Nanobody variants against coatomer subunit zeta

The target is coatomer subunit zeta from a flowering plant (Magnoliopsida), a component of the COPI vesicle coat.

Target sequence: MILAVLFANSEGNILVERFNGVPAEERLHWRSFLVKLGAENLRGAKNEELLVACHKSVYIVYTVLGDVSIYVVGKDEYDELALSEVIFVITSAVKDACGKPPTERLFLDKYGKICLCLDEIVWKGCLENTDKERIKRLIRLKPPVDF

Starting nanobody sequence: EVQLVESGGGLVQPGGSLRLSCAASGRTDDIGDMAWYRQAPGKGRELVAGINSRGSTDYADSVKGRFTISRDNAKNTLYLQMNSLRPEDTAVYYCAAGDFSLLGGRPYGASLMDYWGQGTLVTVSS

Here is the predicted structure of the unmutated complex.
Amino acid sequence: MILAVLFANSEGNILVERFNGVPAEERLHWRSFLVKLGAENLRGAKNEELLVACHKSVYIVYTVLGDVSIYVVGKDEYDELALSEVIFVITSAVKDACGKPPTERLFLDKYGKICLCLDEIVWKGCLENTDKERIKRLIRLKPPVDF
Amino acid sequence: EVQLVESGGGLVQPGGSLRLSCAASGRTDDIGDMAWYRQAPGKGRELVAGINSRGSTDYADSVKGRFTISRDNAKNTLYLQMNSLRPEDTAVYYCAAGDFSLLGGRPYGASLMDYWGQGTLVTVSS
């Protein structure tokens, strides 16, 4: 199961979050830990360099894309390799929606499209849609008014 | 909970050696990364060496080739072998541990460490 997908800005403020199978009382700990993890390790990382952390059977794959940090958390079948595929599909969709590696402003300008793509890519904690042409069509549609 | 207790500090002459130990107790199956930090008088706490759950190590540039970090998972003990000691190595040395393991060989950050020992003093002087 993909337990979490988080996007944060360079200051560690969360821009997008998705949790699956994570109790509400644990989510604050995840947010705080992931932001610290990025602050310690993404400063020297190359754009889209994948970094990995683990605890028992829980894996975290994370990266920087432009001004945005991206975190994916998984367990069971979602190990380092599987989460690397997930984060690659997500980063590709974000680049397609923005036209370039995003600044925070550009990310927020495309927020509705990014969320539509994310919800197509990751469904109920599973990697569901990797078809680039389907994702590109979603990017061209106007998102629903209520985000 | 994890408790960490350092030992092996003391007074040593320049060029000498010491071996620090850190005994972990409590929920030791939850430990991911472990590290040694040090704090000299009037300075901030700095990373000396770290070791992840897979045995990958990283060292501060100032100690590379002189210090060796290791861990004994059967004894739940972290070690720091310090050779060719210099006066600038004088500090309080702290053992630290975190719940998660960083698998990319990057330096361990103090903010990621969940558990800290009380420290052991190492003095290097003539």

Numbering is sequential along each chain and follows no antibody scheme. The site on the target combines helix residues (W30, F33, K36, L37, E40, N41, E80), strand residues (L51 to H55, V58 to I60, Y62) and loop residues (A45, E49, K56). The nanobody, or binder, meets it mainly through CDR3, the last of its three binding loops.

All structures here are computed, and each effect on binding is a judgment drawn from a model's assessment of the interface, with nothing measured. Every round alters the template, meaning the best design so far, which is initially the starting nanobody. Below, target residues are marked as such, and all others belong to the binder.

Round 1. Problem: What does F100H/L103V in CDR3 do? Solution: Predicted affinity is lower. In the template, F100 rests against target W30, F33, C54, H55 and I60, while L103 contacts target V52 and C54 and forms a backbone hydrogen bond with the former. The variant cannot be placed reliably, so its contacts are unknown, and this round cannot separate the two changes.

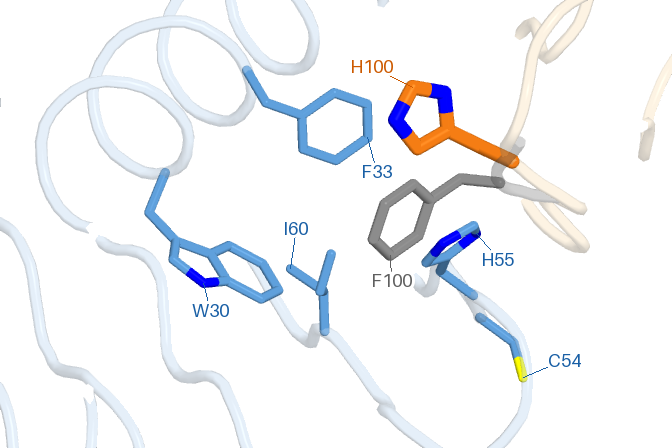
F100H is shown with target W30, F33, C54, H55 and I60, with the old side chain gray, the new one orange and target residues blue, as in all close-ups. These views use one predicted model apiece and draw its polar contacts as dashes; the description keeps to bonds found in a majority of the models.

Round 2. Problem: How does F100H fare alone? Solution: It is expected to hurt, even with L103 intact. Again there is no trustworthy model of the complex. Histidine is smaller and more polar than phenylalanine, and probably suits this largely hydrophobic patch less well.

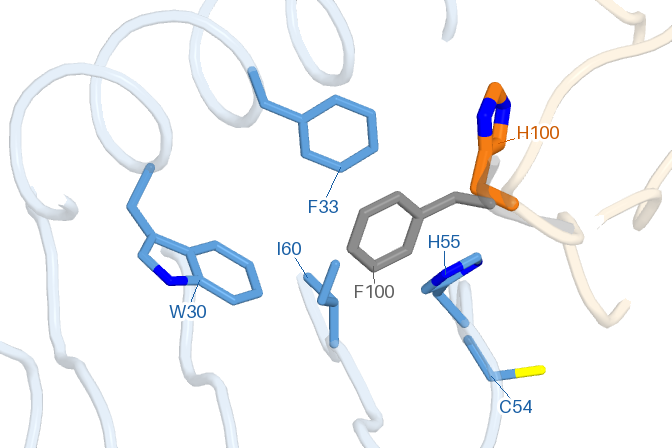
F100H appears beside target W30, F33, C54, H55 and I60.

Round 3. Problem: What follows from P107I/A110D in CDR3? Solution: Predicted affinity is higher, and both changes enter the template. P107 grazes target N41, and I107 grazes target E40 and N41. A110 lightly touches target E40, whereas D110 has no stable contact. These marginal contacts do not explain the gain, and neither change can be credited alone.

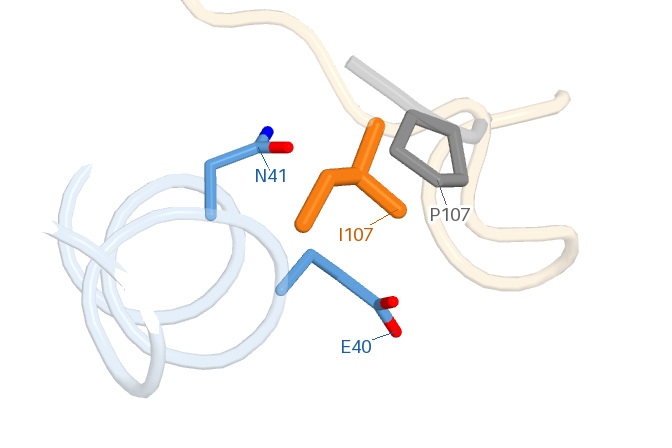
P107I is shown near target E40 and N41.

Round 4. Problem: How does G105F in CDR3 compare with the template? Solution: Predicted affinity is far lower. G105 only brushes target L51, and the variant has no reliable placement. There may be no room for a ring, or the loop may need a backbone shape that glycine adopts more easily.

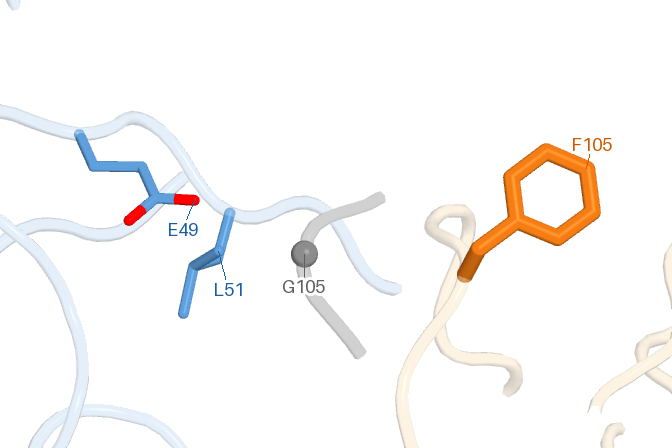
G105F is laid onto the earlier design's pose, beside target E49 and L51.

Round 5. Problem: What is the effect of G98S/Y108T in CDR3? Solution: The pair is expected to help and is carried forward. Neither position contacts the target steadily, before or after. Elsewhere, D30 loses a backbone hydrogen bond to target H55, and F100 loses contact with target W30 and C54. The contacts leave the gain unexplained, though altered loop shape is a possibility.

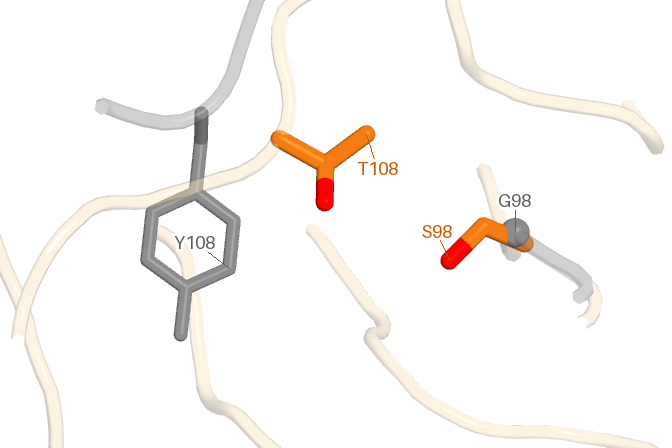
G98S/Y108T is shown with no target residue near enough to draw.

Round 6. Problem: What happens with S101M in CDR3? Solution: It is expected to hurt badly. Both residues form a backbone hydrogen bond with target C54, and methionine also presses against that residue. The added contact does not account for the loss, but a long side chain may be hard to accommodate where two backbones meet.

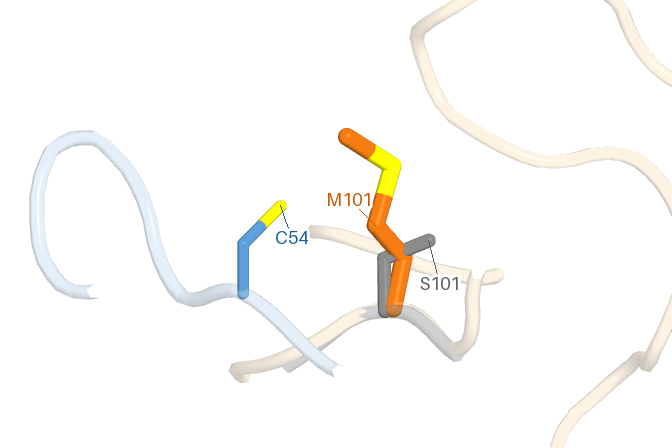
S101M is shown next to target C54.

Round 7. Problem: How does F100W affect the design? Solution: Predicted affinity is higher, and W100 joins the template. By now F100 lies against only target F33 and H55. Tryptophan keeps both and adds target W30, A53, C54, V58 and I60, suggesting that its larger ring better fills the space between helix and strands. Nearby, D99 gains packing with target H55 and L102 with target A53, while L103 loses contact with target Y59.

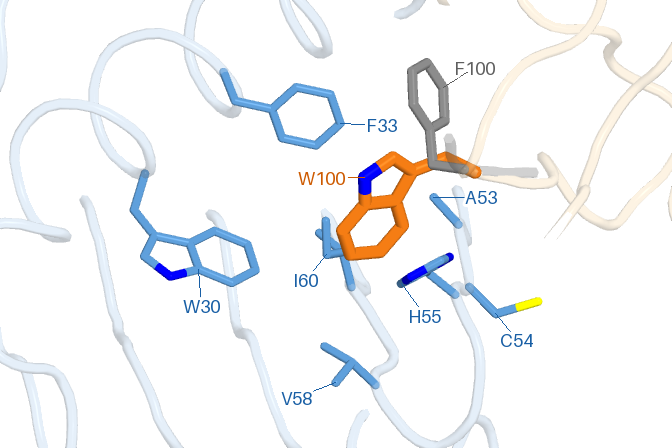
F100W is shown among target W30, F33, A53, C54, H55, V58 and I60.

Round 8. Problem: What does R54L/L112I, spanning CDR2 and CDR3, do? Solution: It lowers predicted affinity. R54 forms a salt bridge with target E80, whereas L54 finds no lasting partner. I112 keeps the contacts of L112 with target K36, L37 and E40 but loses target F33. Either the missing charge or the different branching could be responsible.

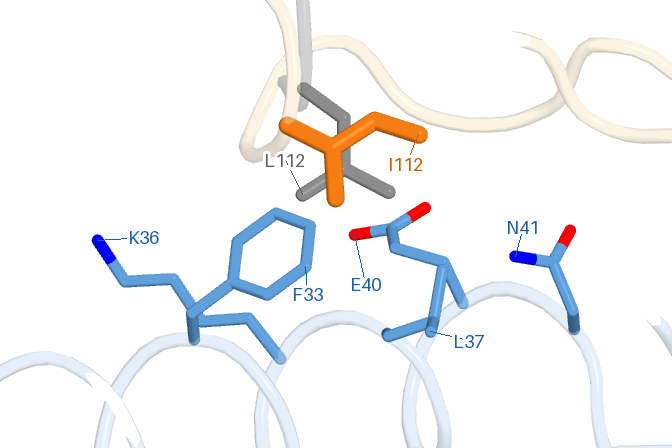
L112I appears with target F33, K36, L37, E40 and N41.

Round 9. Problem: How does D30Q in CDR1 fare? Solution: Predicted affinity is about the same, and the template keeps D30. Glutamine still lies against target H55 and K56 but gives up the salt bridge to the latter. That charge pair seems to add little, perhaps because water competes for both partners.

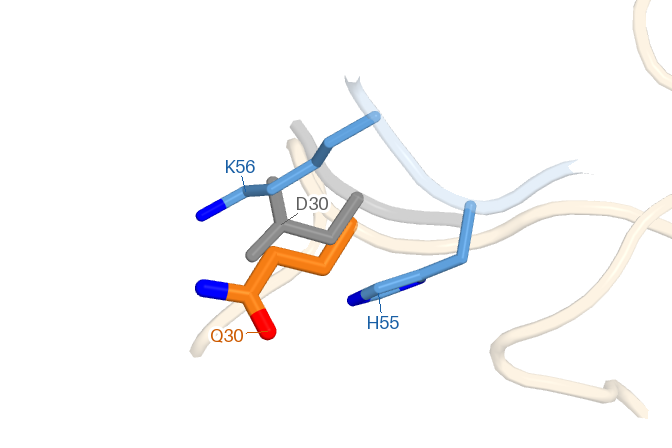
D30Q is shown beside target H55 and K56.

Round 10. Problem: What follows from D99G/L103Y in CDR3? Solution: The pair is expected to hurt. G99 retains the backbone hydrogen bond to target H55 but loses the packing against it. Y103 preserves leucine's contacts with target V52 and C54, and G109 gains a backbone hydrogen bond to target E40. A looser loop at 99 or extra bulk at 103 might outweigh that bond.

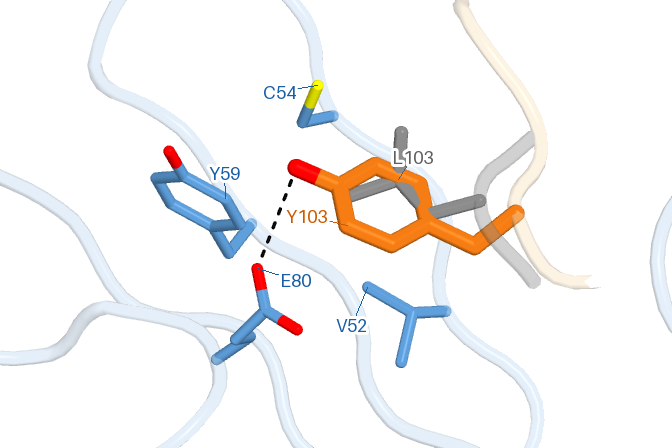
L103Y is shown with target V52, C54, Y59 and E80.

Round 11. Problem: What is the effect of D99E/W100L? Solution: Predicted affinity drops. E99 hydrogen bonds to target H55 and gains a salt bridge with target K56, but L100 retains only target F33 and H55 from tryptophan's broad patch. L103 also gains contact with target Y59, while D30 stops resting on target H55. An underfilled patch is a plausible cause, although W100L is not tested alone.

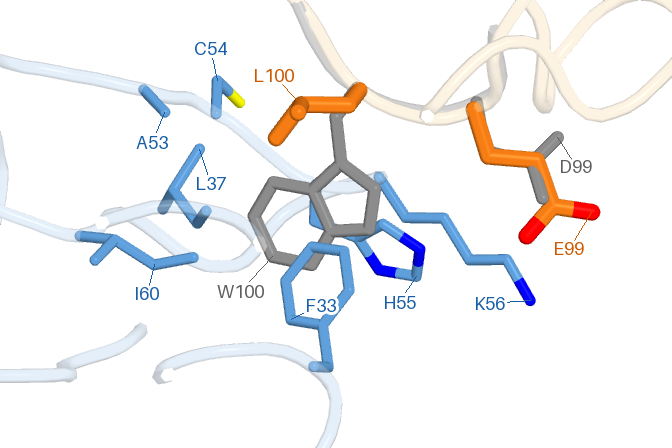
D99E/W100L appears with target F33, L37, A53, C54, H55, K56 and I60.

Round 12. Problem: How does L103T compare with the template? Solution: It is expected to hurt. Threonine keeps the backbone hydrogen bond with target V52 but loses leucine's packing against target V52 and C54. The salt bridge from R106 to target E49 also disappears. A short, polar side chain apparently cannot cover this strand surface.

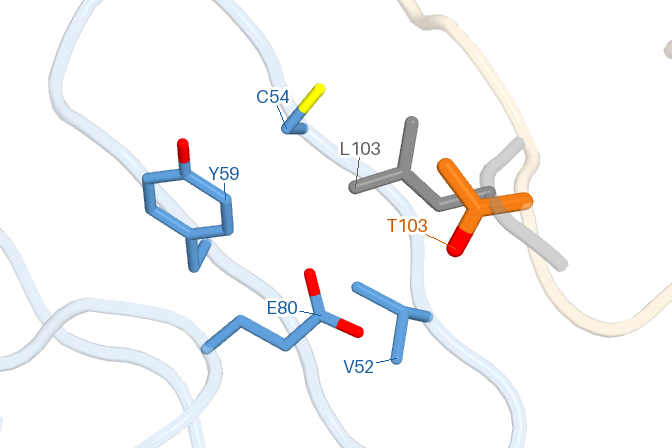
L103T is shown near target V52, C54, Y59 and E80.

Round 13. Problem: What happens with R54Y/S111E, in CDR2 and CDR3? Solution: Predicted affinity is lower. Y54 gives up the salt bridge to target E80 and merely grazes target C54. S111 hydrogen bonds to target K36 and E40, whereas E111 has only a backbone hydrogen bond to the latter. G109 gains a similar bond, and L103 loses contact with target C54. Removing a positive charge and adding a negative one near target acids could both be unfavorable.

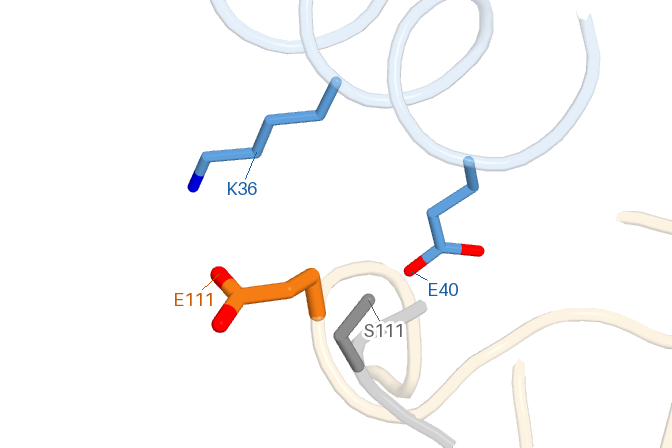
S111E is shown beside target K36 and E40.

Round 14. Problem: What does D99Y do? Solution: It is expected to help, and the template takes Y99. Tyrosine keeps aspartate's backbone hydrogen bond and packing with target H55 and adds a further hydrogen bond to it. D29 in CDR1 also gains a salt bridge with target K56. Fuller engagement of these neighboring target residues probably underlies the improvement.

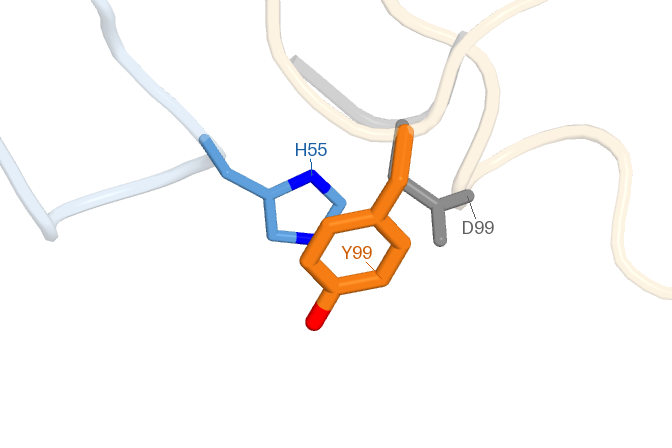
D99Y is shown next to target H55.

Round 15. Problem: How does L102F in CDR3 fare? Solution: Predicted affinity is essentially unchanged, so L102 stays. Leucine skims target L37, N41, V52, A53 and Y62, while phenylalanine sits more firmly on target L37 and A53. The ring seems tolerated, but its closer packing brings no evident benefit.

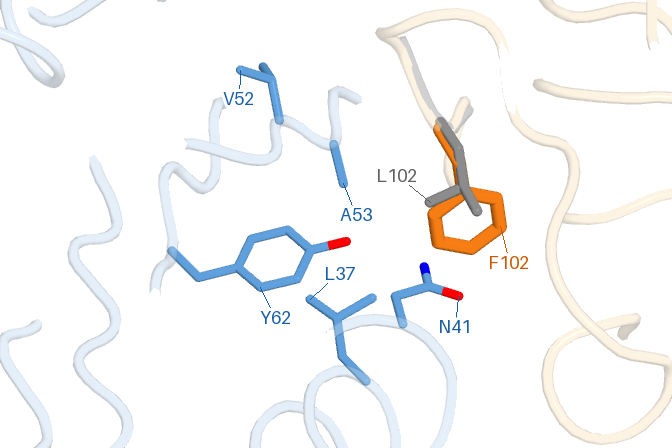
L102F appears among target L37, N41, V52, A53 and Y62.

Round 16. Problem: What follows from L112D? Solution: Predicted affinity is much lower. L112 lies along target K36, L37 and E40 on the helix. Aspartate trades that packing for a salt bridge with target K36, but sits close to the like charge of target E40. R106 also loses its bridge to target E49. Repulsion and lost hydrophobic contact probably outweigh the new charge pair.

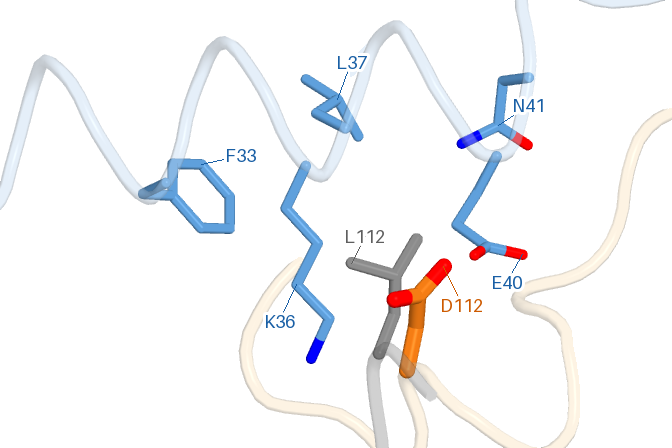
L112D is shown with target F33, K36, L37, E40 and N41.

Round 17. Problem: What is the effect of S101I/L103F? Solution: The pair is expected to hurt severely. Both backbone hydrogen bonds to the strand survive, I101 adds packing with target C54, and F103 extends to target Y59 and E80. However, R54 loses its salt bridge to target E80, and S111 its backbone hydrogen bond to target K36. Crowding at 101 would agree with round 6, though F103 may contribute.

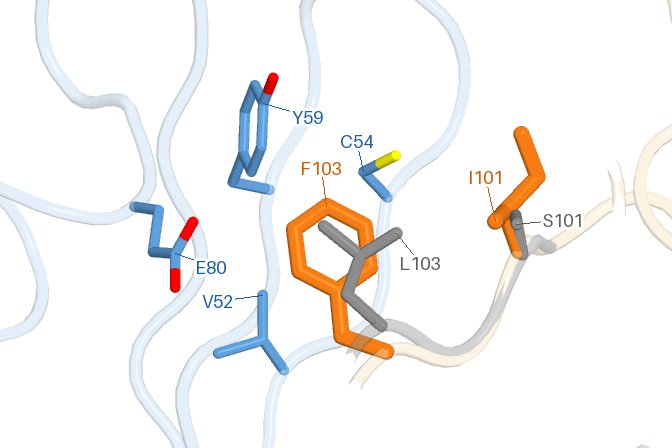
S101I/L103F is shown near target V52, C54, Y59 and E80.

Round 18. Problem: How does W100F/L102N compare with the template? Solution: Its predicted affinity is lower. Here F100 reaches the same target residues as tryptophan, while N102 brushes target N41, V52 and A53 but no longer target L37 or Y62. R106 loses its salt bridge to target E49 and its packing with target L51. Reduced hydrophobic surface at either changed position may matter, and round 7 likewise favors tryptophan.

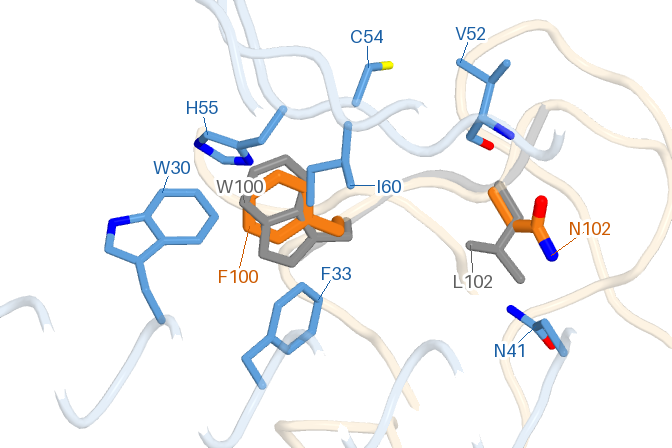
W100F/L102N appears with target W30, F33, N41, V52, C54, H55 and I60.

The best design overall is the template from round 14, carrying G98S/D99Y/F100W/P107I/Y108T/A110D. Its predicted affinity is far higher than that of the start, and its interface is modelled with confidence.

Final sequence: EVQLVESGGGLVQPGGSLRLSCAASGRTDDIGDMAWYRQAPGKGRELVAGINSRGSTDYADSVKGRFTISRDNAKNTLYLQMNSLRPEDTAVYYCAASYWSLLGGRITGDSLMDYWGQGTLVTVSS

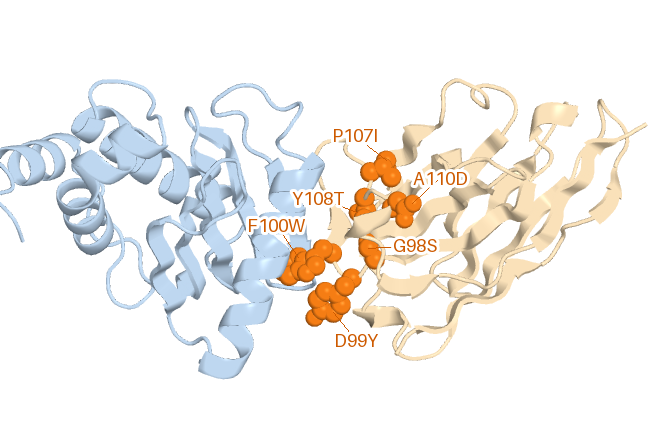
The whole final complex is shown with the target pale blue, the binder pale orange and side chains that differ from the start as orange spheres.

The predictions favor a binder whose CDR3 pairs with the target strand and covers the adjacent helix. Position 100 does best with a large aromatic, tryptophan, spanning the patch around target W30, F33 and I60, and position 99 with tyrosine against target H55. Backbone hydrogen bonds run from S101 to target C54 and from L103 to target V52, with a small side chain preferred at 101 and leucine at 103. Leucine at 112 covers the helix, beside the hydrogen bonds of S111.

The favored design also keeps salt bridges from R54 to target E80 and from R106 to target E49, though neither is tested alone, while the one from D30 appears dispensable. P107I/A110D and G98S/Y108T are favored as pairs, for reasons the contacts do not reveal. The predictions argue most strongly against bulk at 101 or 105 and an acid at 112, and also against histidine at 100 and a short, polar side chain at 103.